Interviewer: How does an antibody hold a surface where greasy side chains sit among charges and exposed backbone? That is the problem posed by this site on bacterial redox-active disulfide protein 2.

The target is: MEIKVLGIGCPNCQALEREVYNALAELGIAASVQKVKELEEITKHGVFVTPALVINGKVKAAGRVPSRAELKRIIQQEATG

The starting heavy and light variable domains, each numbered sequentially, are: VH: QVQLQQSGPELVRPGASVKMSCKASGYTFTYYSIHWVKQRPGQALEWIGMIYPAKGKPTLNQKFRGKATLNVDKSSNTAYMQLSSLTSEDSAVYYCARFHGESTYWGQGTTLTVSS VL: DIQMTQSPASLSASVGETVTITCRASENIDNNLTWYQQKQGKSPQLLVYNADNLAEGVPSRFSGSGSGTQFSLKINSLQPEDFGGYFCQHLGVGSITFGGGTKLEVK

This is the structural model for those sequences.
């Protein structure tokens, strides 16, 4: 499972990253987590609001930090699909 | 309290250009993209494009390439949009907005009238 | 780009009625759907974010539902102040796109 956190380094971007690590730990799921900070690379994902959550190449959320419960649900869905 | 204060209404002739502003307050300007949206009377909203103040590089909807130019001035927390080669089709209300889940804010809109 | 198809384009109803407005996305957008109210001559006002979360200050008679490609905004027991425009917005995947809007008029 590959997870990317897209963001220019703002507090919301840091919050999303922190919540992703916490959700992975609670689920006991191993995943590659990468921060993407370069605007050109962010827009290549088709994302025009940040922070954004990308899992296995799919944009799952953008322009928000999902709740811990929502993050766990998103991650579980992508792990089984 | 987050505020996006837009410049006043504009009345211009066809073929001219116009520049409108969106001054942000109540948050750190460089942490969020600013989006521009067009609404003709009685019609749907159209996304024009966005700019990240921290990077200064805009992304435009293909439809508005050559029509709209987006800029920011970080020292004044202000985003700008210039529209060129104006026609009656450009007559609309133009909004700036900051899109972020429950923390989404819109400016009050700038009315542009292109009249011969 | 993801196309948002909103229906109906206009809707007449009486105070006290329950109405439902729908948006369909051309591709899966998970729950990345926002609903706005727009009164004549005013900027859009946030109603629902992330498909089913009410914005602060929005009355509980409003509710959003759906995920994937199919979304609904329901207004229970319409009040006089509920008449006006409504539209959905896809936020986050590709270009930002809006539904065509629904004009809710008093019957």
């Amino acid at each position: 499972m590959e997870i990317k956190v897209l963001g220019i380094g703002c507090p919301n971007c840091q919050a999303l990253e922190r919540e992703v690590y916490n959700a992975l730990a609670e689920l006991g799921i191993a995943a590659s987590v990468q921060k993407v900070k370069e605007l050109e690379e962010i827009t290549k994902h088709g994302v025009f609001v940040t922070p954004a959550l990308v899992i296995n190449g799919k944009v799952k959320a953008a322009g928000r930090v999902p709740s811990r419960a929502e993050l766990k649900r998103i991650i579980q869905q992508e792990a089984t699909g | 309290q987050v505020q996006l204060q837009q410049s006043g209404p504009e009345l211009v002739r066809p073929g001219a250009s116009v520049k409108m502003s969106c001054k942000a307050s109540g948050y750190t300007f460089t942490y969020y993209s600013i989006h521009w949206v067009k609404q003709r009377p009685g019609q749907a909203l159209e996304w024009i494009g966005m700019i990240y103040p921290a990077k200064g590089k805009p992304t435009l909807n293909q439809k508005f390439r050559g029509k709209a130019t987006l800029n920011v001035d970080k020292s004044s927390n202000t985003a700008y949009m210039q529209l060129s080669s104006l026609t009656s089709e450009d007559s609309a209300v133009y909004y700036c907005a900051r899109f972020h889940g429950e923390s989404t804010y819109w400016g009050q809109g700038t009315t542009l009238t292109v009249s011969s | 780009d993801i196309q948002m198809t909103q229906s109906p384009a206009s809707l007449s109803a009486s105070v006290g009625e329950t109405v439902t407005i729908t948006c369909r996305a051309s591709e899966n957008i998970d729950n990345n759907l926002t609903w706005y109210q727009q009164k004549q001559g005013k900027s859009p006002q946030l109603l629902v974010y992330n498909a089913d979360n009410l914005a602060e200050g929005v009355p509980s008679r409003f509710s959003g539902s759906g995920s994937g490609t199919q979304f609904s905004l329901k207004i229970n027991s319409l009040q006089p102040e509920d008449f006006g425009g409504y539209f959905c917005q896809h936020l986050g995947v590709g270009s930002i796109t809006f539904g065509g809007g629904t004009k809710l008029e008093v019957k």

Designer: Heavy residues surround target F48 and reach P11 and N12, while the light chain makes polar contacts with target K60, R64 and E70. Every structure and effect here is a model's prediction, plausible but untested. Each step is compared with the reference, the best design so far.

Interviewer: What does light N32→W do?

Designer: It ranks far lower. The asparagine hydrogen-bonds to target R64 and the backbone of K60. Tryptophan probably fits that polar spot badly, though the model cannot place this variant reliably.

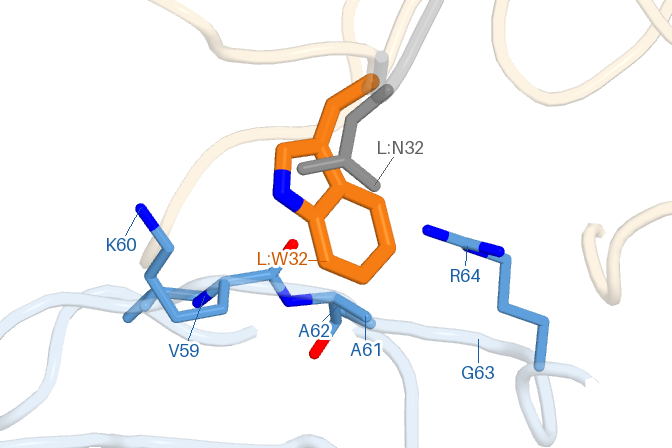
Light N32→W laid onto the earlier pose near target K60 and R64, with the old side chain gray, the new orange and the target blue. Dashes in these pictures mark polar contacts in a single prediction; the text counts only contacts that most of the models share.

Interviewer: And light N50→Y?

Designer: That is inferior by the score. The asparagine lies against target R64 and hydrogen-bonds to it. A ring may crowd the arginine, but the pose is too uncertain to tell.

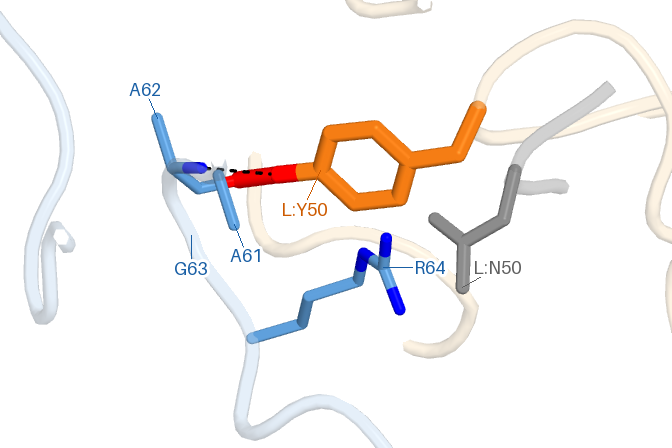
Light N50→Y near target G63 and R64.

Interviewer: How about heavy Y31→F with heavy F99→N?

Designer: The pair is far less likely to bind, by the model. In the reference, Y31 rests on target C10 and P11, and F99 grazes V49 and G63. No dependable pose emerges, and either mutation could be responsible.

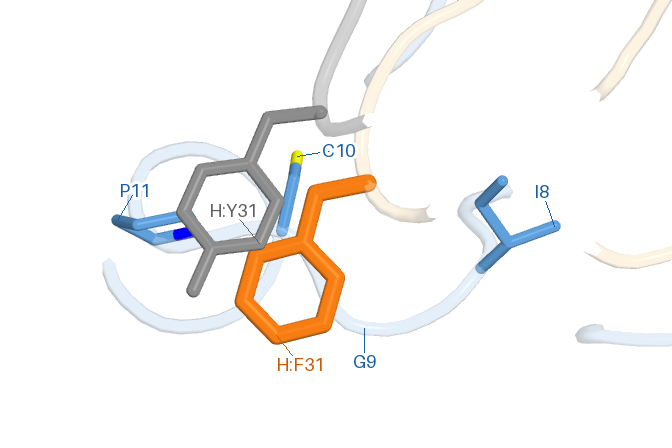
Heavy Y31→F near target C10 and P11.

Interviewer: What happens with heavy G101→D?

Designer: It ranks higher and becomes the reference. Aspartate keeps glycine's backbone hydrogen bond with target G63 and adds contact with R64, although light L91 loses touch with V49. A negative charge beside arginine plausibly helps, even without a predicted salt bridge.

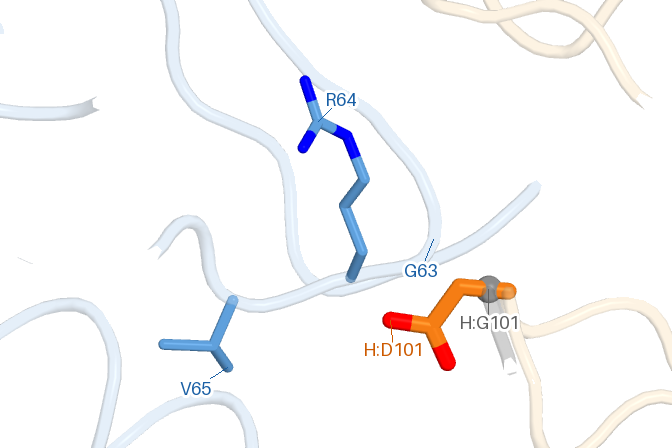
Heavy G101→D beside target G63 and R64.

Interviewer: Next, heavy T104→S?

Designer: By the score, it is far inferior. Neither residue steadily touches the target, yet heavy Y32 loses its hydrogen bond to target N12, and heavy H100 no longer nestles against that residue. Threonine's methyl may help shape heavy CDR3.

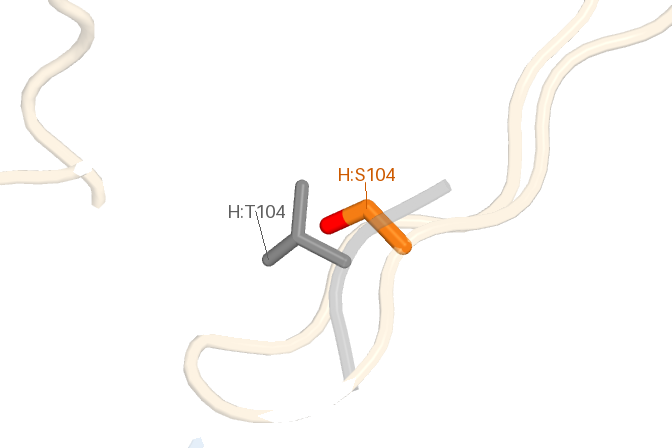
Heavy T104→S, with no target residue close enough to show.

Interviewer: What of heavy S33→T plus heavy D101→L?

Designer: Together they rank lower. Position 33 loses its hydrogen bond to the target's F48 backbone and only brushes L39 and T43. Leucine meets V49 and G63, giving up the G63 backbone bond and the R64 contact. The binder shifts, gaining contacts elsewhere but losing heavy Y31's and Y32's hold on target C10, P11 and N12. The two effects cannot be separated.

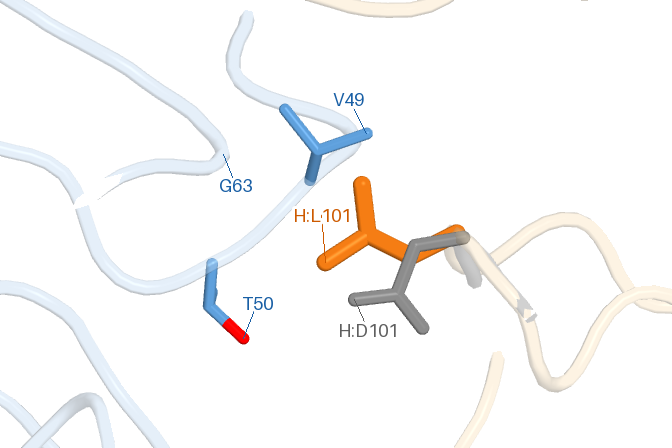
Heavy D101→L near target V49 and G63, with the old binder laid onto the new pose.

Interviewer: And heavy Y52→F?

Designer: This is superior by the score, so it carries forward. Tyrosine touches target I8 and L39 and hydrogen-bonds to T50; phenylalanine sits against L39, F48 and T50. This largely greasy patch seems to suit a plain ring better than one carrying a hydroxyl.

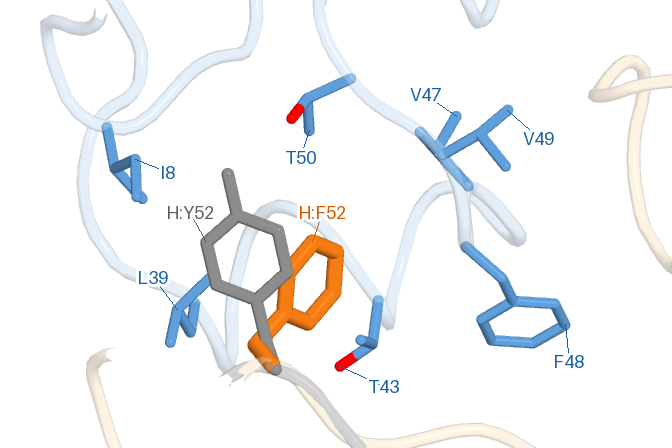
Heavy Y52→F among target L39, F48 and T50.

Interviewer: How does heavy F99→L fare?

Designer: The model makes it far less likely to bind. Both side chains only skim target V49, but heavy Y32's bond and heavy H100's packing with target N12 disappear, as with T104→S. I infer that the ring supports the neighboring loops.

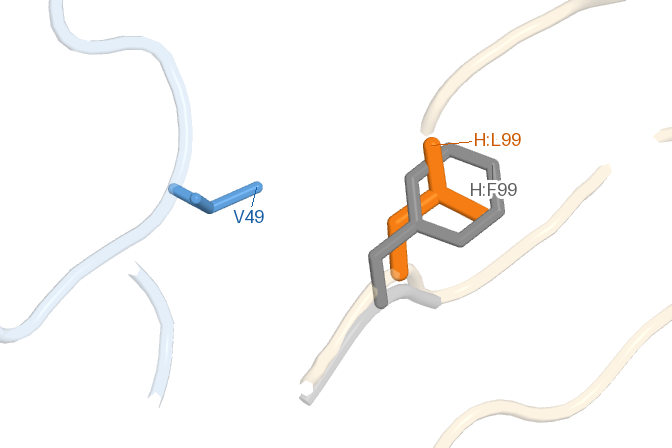
Heavy F99→L near target V49.

Interviewer: What about light N31→L?

Designer: It ranks higher, giving a new reference. Hydrogen bonds to target R64 and E70 give way to leucine lying along E70. Perhaps those bonds barely repay the cost of shedding water, but the contacts alone do not explain the gain.

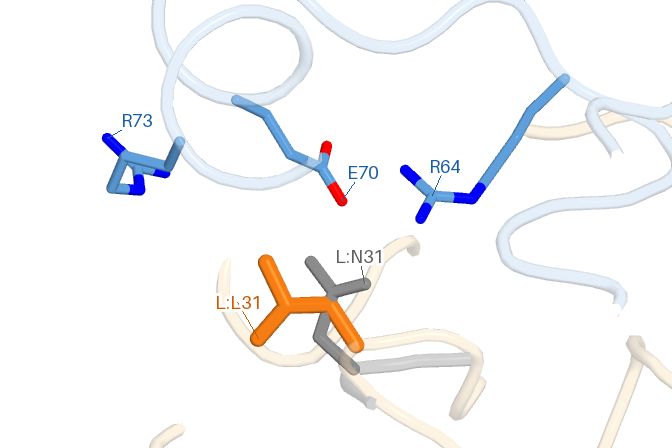
Light N31→L near target R64, E70 and R73.

Interviewer: And next door, light N32→L?

Designer: That ranks far lower. Leucine touches target A61 but cannot bond to R64 or the K60 backbone. Light N50 gains a bond to E70, while heavy contacts with target T43, V49 and R64 drop away. Taken with the tryptophan result, this suggests the position needs its small polar amide.

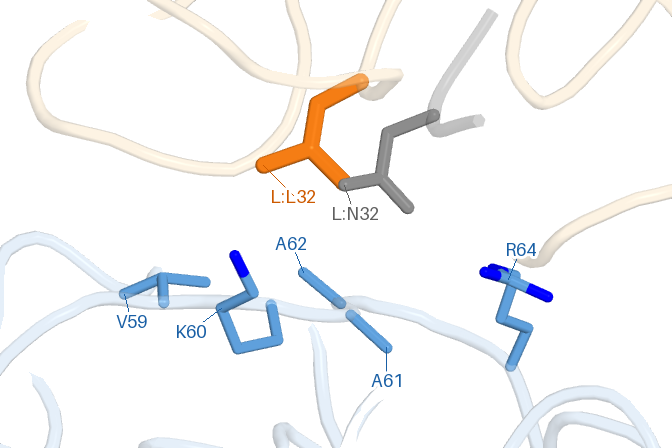
Light N32→L near target K60, A61 and R64.

Interviewer: Suppose heavy M50→S comes with heavy H100→F?

Designer: The score is about level, so the reference stays. Serine hardly reaches target F48, which methionine presses against, and heavy H35 loses F48 and V49. Phenylalanine adds target P51, but forfeits histidine's hydrogen bonds to N12 and the G63 backbone. Heavy K57 newly meets L39. Gains and losses may cancel.

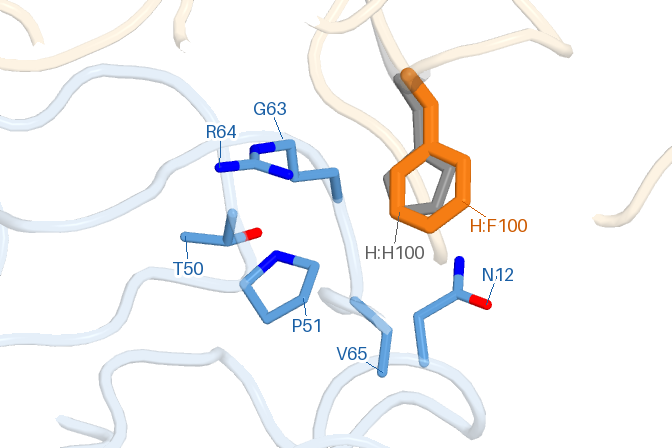
Heavy H100→F among target N12, P51, G63 and R64.

Interviewer: What does heavy Y31→F do alone?

Designer: It ranks about the same and is not kept. Either ring covers target C10 and P11, though heavy F52 slips off T43. That points toward F99→N as the trouble in the earlier pair, albeit on a different background.

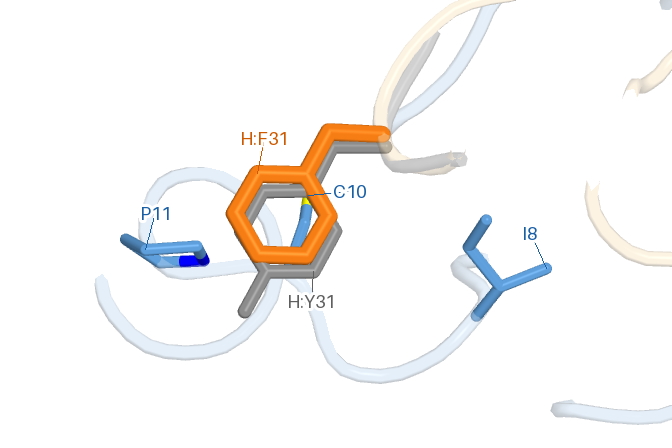
Heavy Y31→F beside target I8, C10 and P11.

Interviewer: And heavy F99→Y?

Designer: By the model, it is about as likely to bind, so phenylalanine stays. Tyrosine meets target V49 more fully, while heavy F52 again loses T43. This fits the idea that the aromatic ring is what matters here.

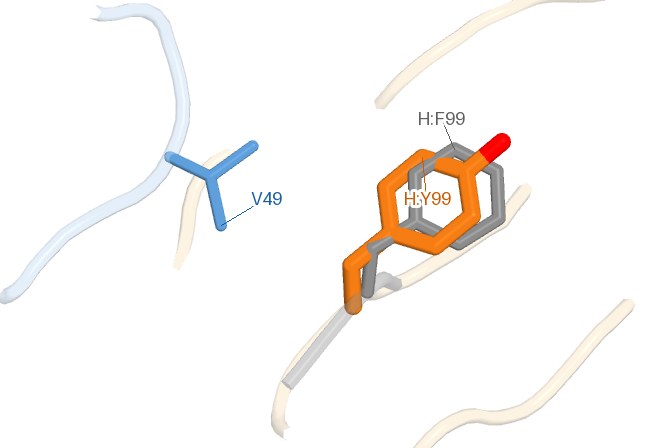
Heavy F99→Y near target V49.

Interviewer: How about heavy H100→Y with heavy S103→H?

Designer: The pair is superior by the score, and both join the reference. Tyrosine drops the bond to target G63's backbone but keeps contact with N12, G63 and R64 and adds P51. Unlike phenylalanine, it also preserves a hydrogen bond to N12. Position 103 has no lasting target contact before or after, yet could act indirectly, so neither mutation earns sole credit.

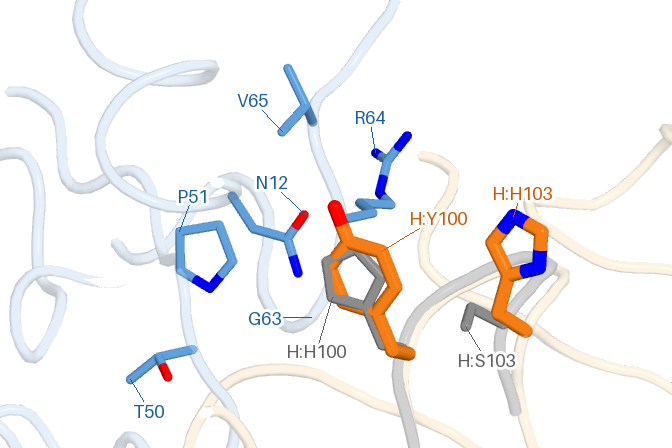
Heavy H100→Y and S103→H, with target N12, P51, G63 and R64.

Interviewer: On that background, what does heavy Y31→F do?

Designer: Its rank is essentially unchanged, and tyrosine remains. Both rings rest on target C10 and P11, so the hydroxyl appears dispensable.

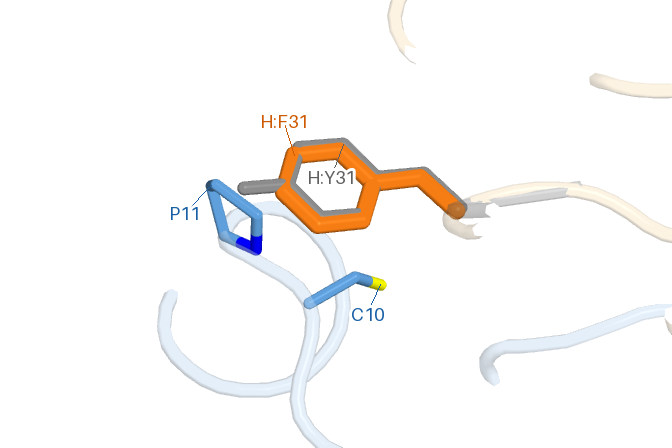
Heavy Y31→F against target C10 and P11.

Interviewer: Which design comes out best overall?

Designer: The one combining heavy Y52→F, H100→Y, G101→D and S103→H with light N31→L. It ranks far higher than the start, with a confidently predicted interface.

Its sequences are: VH: QVQLQQSGPELVRPGASVKMSCKASGYTFTYYSIHWVKQRPGQALEWIGMIFPAKGKPTLNQKFRGKATLNVDKSSNTAYMQLSSLTSEDSAVYYCARFYDEHTYWGQGTTLTVSS VL: DIQMTQSPASLSASVGETVTITCRASENIDLNLTWYQQKQGKSPQLLVYNADNLAEGVPSRFSGSGSGTQFSLKINSLQPEDFGGYFCQHLGVGSITFGGGTKLEVK

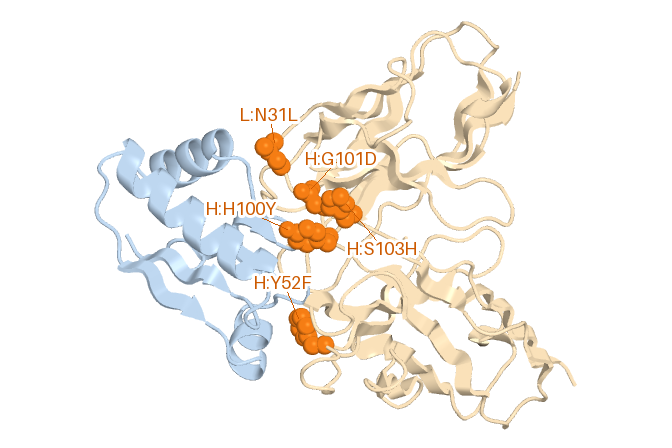
The final complex, with the target pale blue, the binder pale orange and the changed side chains as orange spheres.

Interviewer: So what does this target want?

Designer: The predictions favor nonpolar cover around target F48 and L39, from heavy W47, M50 and F52, with heavy S33 and H35 bonding to F48's backbone. They favor a ring at heavy 31 over target C10 and P11, and hydrogen bonds to N12 from heavy Y32 and Y100. Near target K60 and R64, they favor aspartate at heavy 101 and small polar residues at light 32 and 50, with light D30 pairing with K60 and leucine at light 31 against E70.

They disfavor large or greasy replacements at light 32, tyrosine at light 50, and trimming heavy F99 or T104, which appear to support the interface while making little contact themselves.